# Antibody recognition of a polymer-forming cytoskeletal protein

The target is a polymer-forming cytoskeletal protein from *Slackia heliotrinireducens*.

Target sequence: MIDGTYAIAARVGNEEKKGTVTLKTAGSKVKAKLDAFIIKGEFEGTASGDSFRFDGVVKVLFKKARFQVDGKVDGDRLTAVAKAEGASLNIEGTRM

Starting antibody Fv, numbered sequentially along each chain: VH: EVQLVESGGVLVKPGGSLKLSCAASGFTFDDYLMSWVRQTPEKRLEWVATISSKNDQKYYTDDVKGRFTVSRDNARNNLFLQMSHLRSEDTGIYYCSRINYEEPEFFWGRGTTLTVSS VL: DIQMTQSPTSLSVSVGETVTITCRISENLFPNVAWYQQKEGKSPQLLVYADEELADGVPSRFSGSGSGTQYSLKINSLQSEDFGNYYCQHLFFSLFTFGGGTKVEIK

A model of the two together, with the target as the first chain:
């Protein structure tokens, strides 16, 4: 069961960047509400078991970017990889 | 009319402390991301710090971490940079800038000059 | 640490020449590159945002391009008002790092 609110972090260079994400499932569909500094939004994706995927458009400041996130939840731990235009970011989270 | 007015730049000895201010007017201050950027005597631009619109997230360039603190007073439309343990390398013109989340707009003040010298 | 390596450091050129300034980013962090022009005694002015979008009022002789870790600003048929300093900036998440700058001066 992946539903919940997670405190998330990713490392960018030597900095740890923080935010929150809330996941809610309905059947095989999942909605995410993300709040991470300059990146905010709501997204729809798919869930299968403890795994999830989002494919969408995020606005970073005034630039839009196509992104894909693949992730999973193991108990209270969230892990994910976000990809956009050849760049990749590892995300880790803990259920709040 | 949008205005950003920096103040507080003076001559300070190495190891000293100083607080810079930026007075904002002509816009809804608490809707904007705010930054400090400095320009060295060699004309390099260096990002210093950024603070979120609601004062909940603060980011610094590595060089100033632990020495500088960015803050804002949204009720009085002010941005601040508290600096300590100043070094000669901190010498420069300090600009305050506003970043628009929605449109490609970077508005800069006129700057205030800090000199760190014996 | 994210490094922005801008080259060349300076250019000595004549009016009418085409100029290319490059900026390399040490890591691929979801590109969002801006370019600025700064004239003597003035604050920097935005030329290009989001890698290749021209800011309002900027002449079409300016263009931005790039992907991944390498970005360029091109000035076609440079005019006398184009002499000055040029800077790239990476705007990703909380990283607002500038390149070292390029001085474009008259030959």
């Amino acid at each position: 069961m992946i539903d919940g609110t997670y405190a998330i972090a990713a490392r960018v260079g030597n900095e740890e960047k923080k935010g929150t994400v809330t996941l809610k499932t309905a059947g095989s569909k999942v909605k995410a509400k993300l709040d991470a500094f300059i990146i905010k939004g709501e997204f729809e994706g798919t869930a299968s078991g403890d795994s999830f995927r989002f494919d969408g458009v995020v606005k970073v400041l005034f630039k839009k970017a196509r992104f894909q996130v693949d992730g999973k939840v193991d108990g209270d731990r969230l892990t994910a990889v976000a990809k956009a235009e050849g760049a990749s970011l590892n995300i880790e989270g803990t259920r709040m | 009319e949008v205005q950003l007015v920096e103040s507080g730049g003076v001559l300070v000895k190495p190891g000293g402390s100083l607080k810079l201010s930026c007075a904002a007017s002509g816009f809804t201050f608490d809707d904007y991301l705010m930054s400090w950027v400095r320009q060295t005597p060699e004309k390099r631009l260096e990002w210093v710090a950024t603070i979120s619109s609601k004062n909940d997230q603060k980011y610094y360039t590595d060089d100033v971490k632990g020495r500088f603190t960015v803050s804002r007073d949204n009720a009085r439309n002010n941005l601040f940079l508290q600096m300590s343990h100043l070094r000669s390398e901190d010498t420069g013109i300090y600009y305050c800038s506003r970043i628009n989340y929605e449109e490609p707009e970077f508005f800069w003040g006129r700057g205030t000059t800090l000199t760190v010298s014996s | 640490d994210i490094q922005m390596t801008q080259s060349p450091t300076s250019l000595s050129v004549s009016v009418g020449e085409t100029v290319t300034i490059t900026c390399r980013i040490s890591e691929n962090l979801f590109p969002n590159v801006a370019w600025y022009q700064q004239k003597e005694g003035k604050s920097p002015q935005l030329l290009v945002y989001a890698d290749e979008e021209l800011a309002d009022g900027v002449p079409s002789r300016f263009s931005g391009s790039g992907s991944g870790t390498q970005y360029s600003l091109k000035i076609n048929s440079l005019q006398s008002e184009d002499f000055g300093n040029y800077y790239c900036q990476h705007l990703f998440f909380s990283l607002f790092t500038f390149g070292g700058g390029t001085k474009v001066e008259i030959k």

All structures here are computed, and every effect on binding is a prediction drawn from them rather than a measurement.

## The contacts around target F37 and F62

The first variant combines heavy P104K with light L29R/F93Y. Heavy P104 rests on target F62, light L29 grazes target V12 and A87, and light F93 covers target K17 and A36 through I39. Predicted affinity decreases sharply, and the antibody cannot be placed reliably. The added positive charges may suit this lysine-rich surface poorly. The starting design remains the current lead.

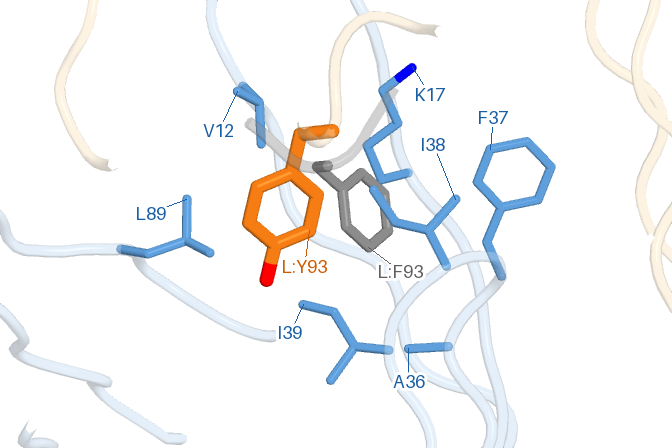
Light F93Y, with the old side chain in gray, the new one in orange and target residues, including K17, F37 and I39, in blue. In every panel, a dashed line is a polar contact in that particular model; a bond that most other predictions lack is treated as absent in the text.

Heavy N100I/P104Y comes with light P31D/F96A. Heavy P104 and, faintly, N100 touch target F62, while light P31 makes a backbone hydrogen bond to target K63 and light F96 brushes target L61. The set is predicted to be strongly deleterious. No dependable pose emerges, possibly because replacing the prolines loosens their loops.

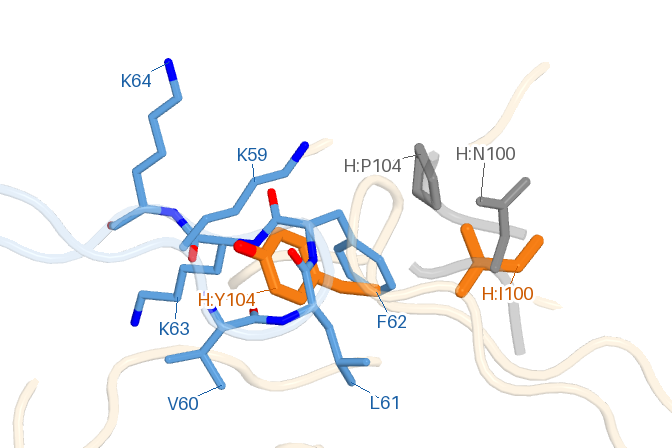
Heavy N100I/P104Y, overlaid on the lead's pose, beside target L61, F62 and K63.

Light L29N/F30N/A50V/F93Q alters all three light-chain loops. Besides the L29 and F93 contacts, it affects F30, which lies against target K83, A84, A87 and L89, and A50, which meets target K63. The modelled interface deteriorates severely, leaving no trustworthy geometry. Polar amides are plausibly poor replacements for so much hydrophobic surface.

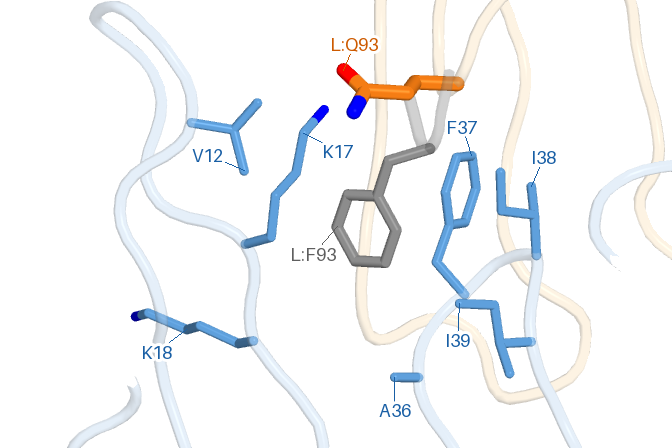
Light F93Q near target K17, A36, F37 and I39.

Heavy Y59G and light F93L each remove a ring that touches target K17 and F37. The pair is predicted to be roughly neutral and is not carried forward. Heavy G59 scarcely reaches target F37, and light L93 retains only target K17 and I39. New packing of light L91 on target L61 and light L95 on target K17 may compensate.

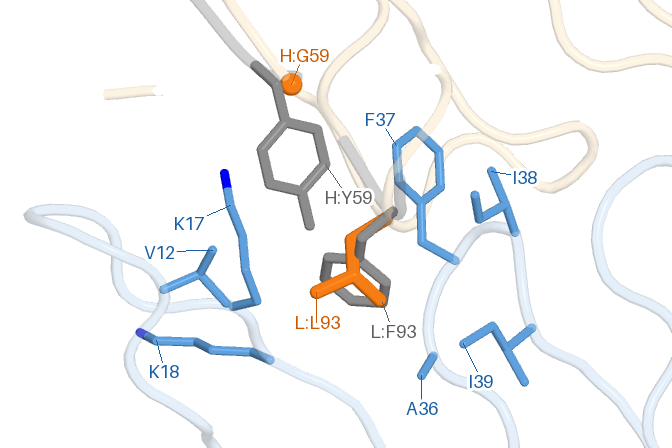
Light F93L and heavy Y59G with target K17, F37 and I39.

## Target K17, K59 and K63 and their surroundings

The next variant carries heavy Y101F/E103D and light F30Y/D51N. Heavy Y101 lies against target I38, heavy E103 skims target F62, light F30 covers the patch around target A84, and light D51 forms a salt bridge with target K63. These mutations are predicted to weaken binding greatly, and the pose becomes uncertain. Each looks conservative, but asparagine lacks the charge needed for a salt bridge, which may contribute.

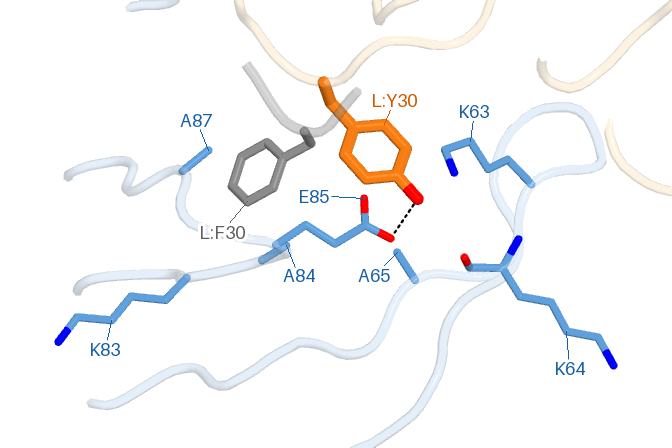
Light F30Y among target K63, A65, A84 and E85.

Heavy Q57I/P104Y is joined by light S94E/F96L. Heavy Q57 and P104 contact target F37 and F62 respectively, light S94 hydrogen-bonds to target K17, and light F96 just reaches target L61. Predicted affinity decreases steeply, with no reliable complex to inspect. Glutamate could in principle pair with target K17, but any gain seems outweighed, perhaps by the loss of the proline.

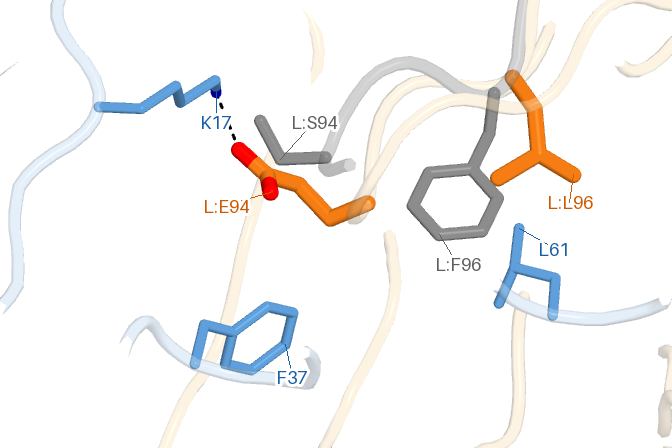
Light S94E/F96L with target K17, F37 and L61.

Heavy E102Y and light D51W replace acids that form salt bridges with target K59 and K63 respectively. The combination is predicted to be highly deleterious. Although the new contacts cannot be determined, a likely reason is that bulky neutral rings cannot balance the lysines' charge.

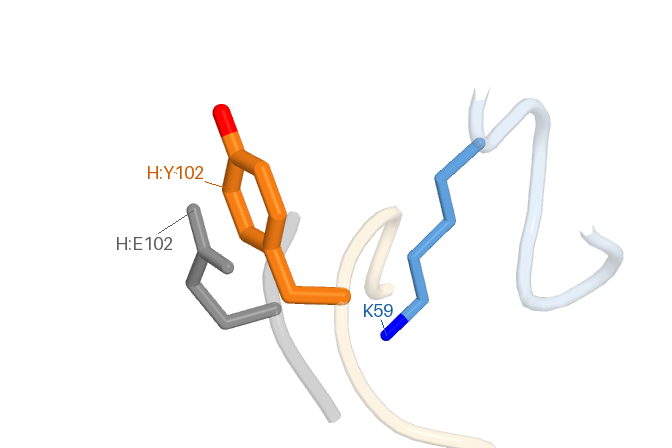
Heavy E102Y beside target K59.

In light P31Q/Y49Q/A50Y/F93W, the original P31 and A50 contact target K63, framework Y49 leans on target F62, and F93 covers the patch around target F37. The modelled interface deteriorates badly and gives no credible pose. Crowding at light positions 50 and 93 is one possible cause, and lost aromatic packing on target F62 is another.

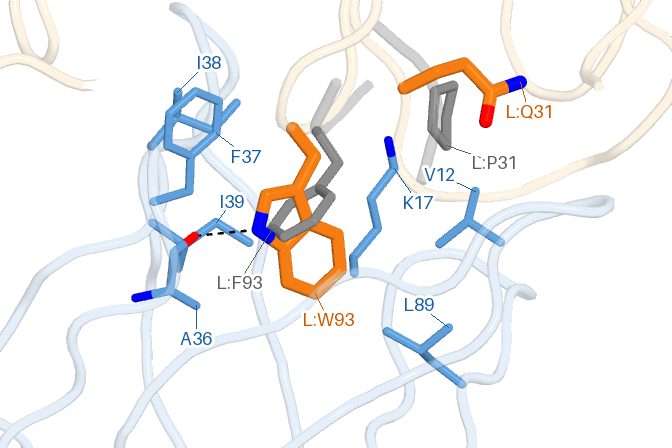
Light P31Q/F93W, shown with target V12, K17, F37 and I39.

## The CDR3 loops and the CDR-L1 edge

Heavy Y101E accompanies light L91F/S94N. Beforehand, heavy Y101 touches target I38, light L91 only grazes target L61, and light S94 hydrogen-bonds to target K17 and lies against target F37. Predicted affinity increases, and this variant becomes the current lead.

Heavy E101 and light F91 now both press against target L61, while light N94 preserves the serine's contacts. Heavy S52 loses its packing on target F37, as does heavy Y59 on target K17. Better burial of target L61 may explain the gain, though no mutation is isolated.

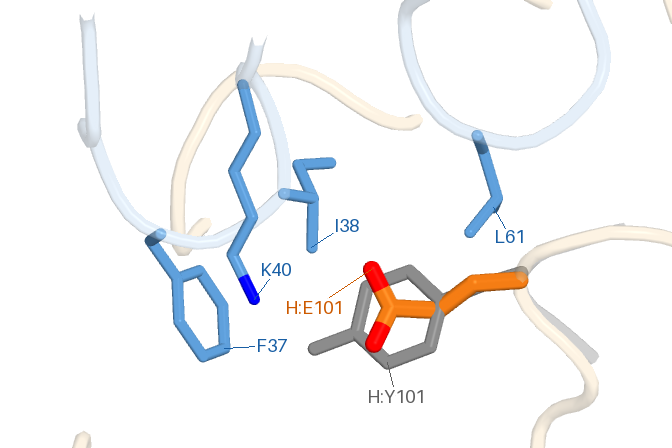
Heavy Y101E near target F37, I38, K40 and L61.

On this background, heavy E102R is combined with light L29Q/P31I/F96Y. Heavy E102 pairs with target K59, and light P31 contacts target K63 and E85. Light L29 skims target V12 and A87, and light F96 skims target F37 and I38. The variant is predicted to weaken binding substantially, and its placement is unresolved. Repulsion between the new arginine and target K59 is a reasonable suspect.

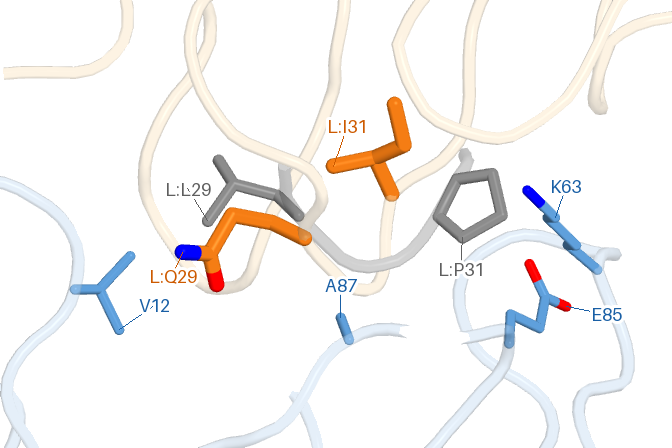
Light L29Q/P31I with target V12, K63, E85 and A87.

Heavy P104A with light E27S/L29F/F96Y changes the proline on target F62 along with peripheral residues, among them light E27, which brushes target G13. Predicted affinity decreases markedly, and no pose can be trusted. Lysine, tyrosine and alanine at heavy 104 have all accompanied large losses. This suggests that proline shapes CDR-H3, although it is never mutated alone.

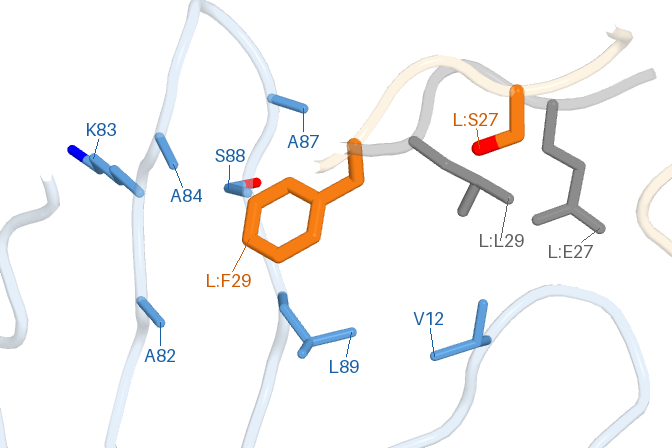
Light E27S/L29F near target V12, A84, A87 and L89.

Another variant joins heavy Q57E/N100D to light F30V/F93Y. Heavy Q57 rests on target F37, and heavy N100 faintly touches target L61 and F62. In the current lead, light F30 spans target V60, K63, A65, A84 and E85, while light F93 meets target K17, A36 and I39. The set is predicted to be beneficial and is carried forward.

Light Y93 lies against target K17, K18, A36 and F37 and hydrogen-bonds to the K18 backbone. Light V30 keeps only target A84 and E85. The mutated heavy residues retain their contacts, and heavy E101 gains a salt bridge to target K40. The new polar bonds and added negative charge may both help. Light F93Y was also in the first variant, so the opposite outcomes probably reflect the accompanying mutations or the background.

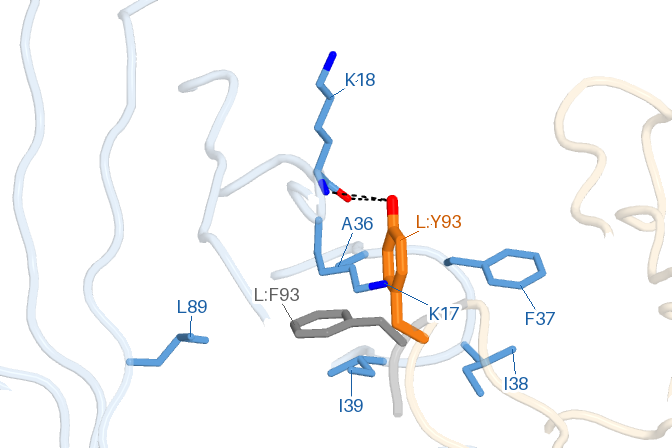
Light F93Y with target K17, K18, A36 and F37.

Light L29I/L95D changes one leucine that now packs against target V12 and another with no persistent target contact. The modelled interface improves, making this the current lead. Light I29 only grazes target V12, and light D95 has no steady partner. Light E27 takes over from light F92 on target V12, and heavy K65 loses its salt bridge to target E15. These contacts do not readily explain the gain, though longer-range attraction to the target's lysines might.

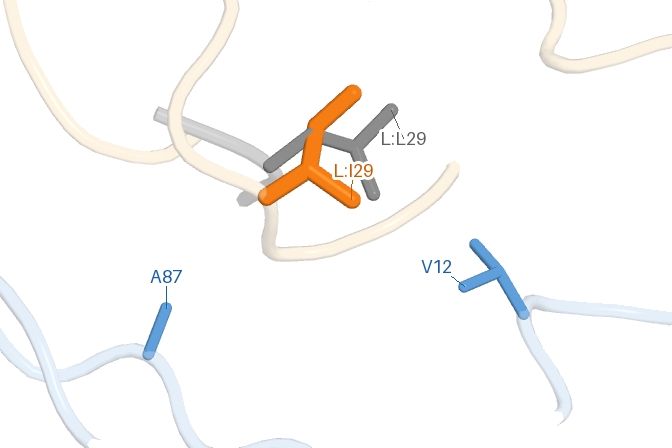
Light L29I beside target V12 and A87.

## The rim around target F37

Heavy E57Q and light V30F/N94S restore three starting residues. In the current lead, heavy E57 touches target F37, light V30 touches target A84, and light N94 hydrogen-bonds to target E15 and K17. The reversal is predicted to be deleterious and is dropped.

Heavy Q57 and light S94 keep those contacts, light F30 spreads over target V60, K63, A65 and E85, and heavy K65 regains its salt bridge. However, light E27 leaves target V12, and a backbone hydrogen bond that the lead makes between heavy E101 and target F62 disappears. The larger ring may shift the fit, so broader local contact need not mean a better interface.

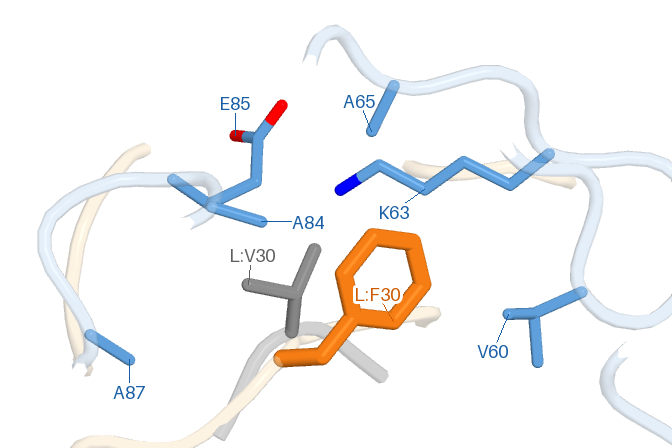
Light V30F among target V60, K63, A65 and E85.

Heavy E57S/Y59R alters CDR-H2 residues that lie against target F37. Predicted affinity decreases, and the lead is unchanged. Both replacements still contact target F37, and light V30 and F92 gain packing on target E85 and V12 respectively. The contacts leave the loss unexplained, but removing an acid while adding a base may be unfavorable at this site.

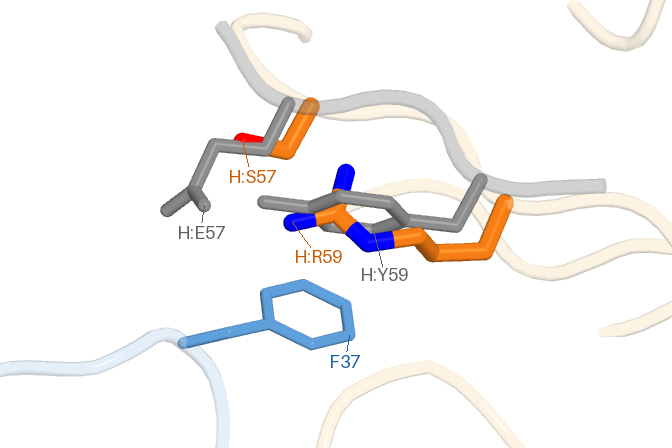
Heavy E57S/Y59R beside target F37.

Heavy S52T/Y59H comes with light D51H/F96M. Heavy Y59 and, marginally, S52 touch target F37, light F96 packs against target F37 and I38, and light D51 pairs with target K63. The modelled interface deteriorates, so the set is not kept.

Heavy T52, heavy H59 and light M96 all contact target F37, but light H51 hardly reaches target K63. Heavy L33 loses target F37, and heavy E101 loses its backbone bond to target F62. A new salt bridge between light D95 and target K17 apparently fails to offset these losses.

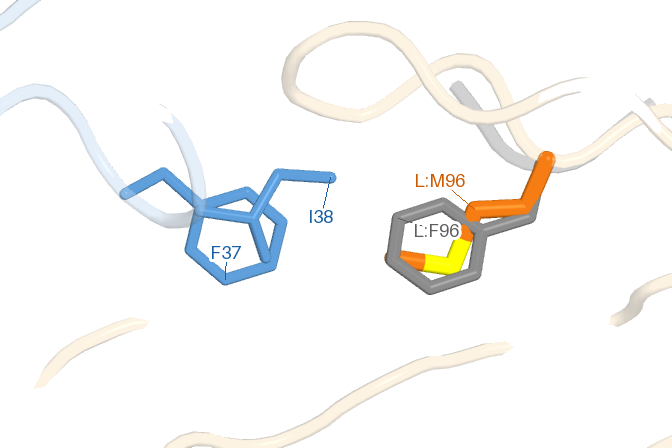
Light F96M with target F37 and I38.

Heavy L33K/E102P/E103D changes a leucine on target F37, the glutamate paired with target K59, and a glutamate that skims target F62. It is predicted to weaken binding and is not adopted. Heavy K33 packs against target F37 and I38, while heavy P102 and D103 only brush target F62. The salt bridge is gone, along with heavy I99's packing on target L61 and heavy E101's backbone bond. Besides removing a charge, proline here may distort the loop.

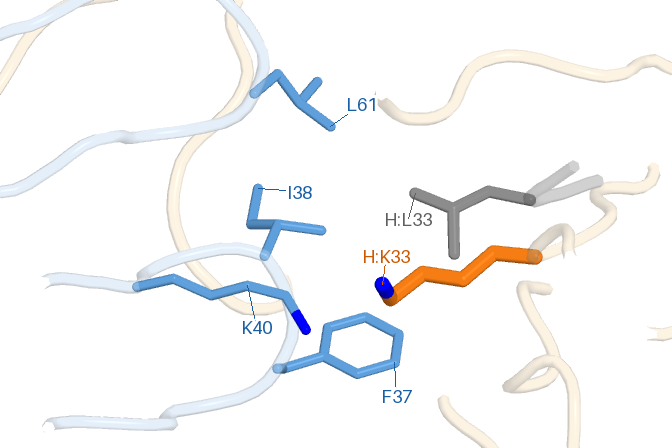
Heavy L33K near target F37, I38, K40 and L61.

## The interface as a whole

The best design carries heavy Q57E/N100D/Y101E and light L29I/F30V/L91F/F93Y/S94N/L95D. Its predicted binding is far better than that of the starting antibody, although confidence in the modelled interface is only moderate.

Final sequences: VH: EVQLVESGGVLVKPGGSLKLSCAASGFTFDDYLMSWVRQTPEKRLEWVATISSKNDEKYYTDDVKGRFTVSRDNARNNLFLQMSHLRSEDTGIYYCSRIDEEEPEFFWGRGTTLTVSS VL: DIQMTQSPTSLSVSVGETVTITCRISENIVPNVAWYQQKEGKSPQLLVYADEELADGVPSRFSGSGSGTQYSLKINSLQSEDFGNYYCQHFFYNDFTFGGGTKVEIK

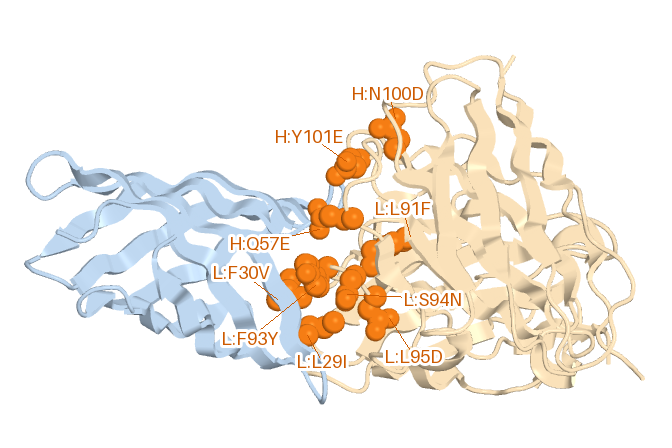
The whole final complex, with the target in pale blue, the antibody in pale orange and side chains that differ from the start as orange spheres.

The predictions favor a binder that covers the target's hydrophobic loop residues with rings and aliphatic side chains. Heavy I99 and light F91 meet target L61. Heavy P104, heavy F106 and light Y49 surround target F62, while heavy L33, heavy Y59 and light F96 lie on target F37.

Around this core, they favor acids facing lysines: heavy E101 at target K40, heavy E102 at target K59 and light D51 at target K63. Hydrogen-bonding side chains at light 93 and 94 suit target E15, K17 and the K18 backbone, and a compact valine suffices at light 30. Every variant with a predicted gain adds net negative charge, although that alone does not guarantee one.

The predictions disfavor adding lysine or arginine, removing the acids at heavy 102 or light 51, and replacing the prolines at heavy 104 or light 31. Because every variant carries several mutations, these preferences are inferences from recurring patterns, and no single mutation's contribution is established.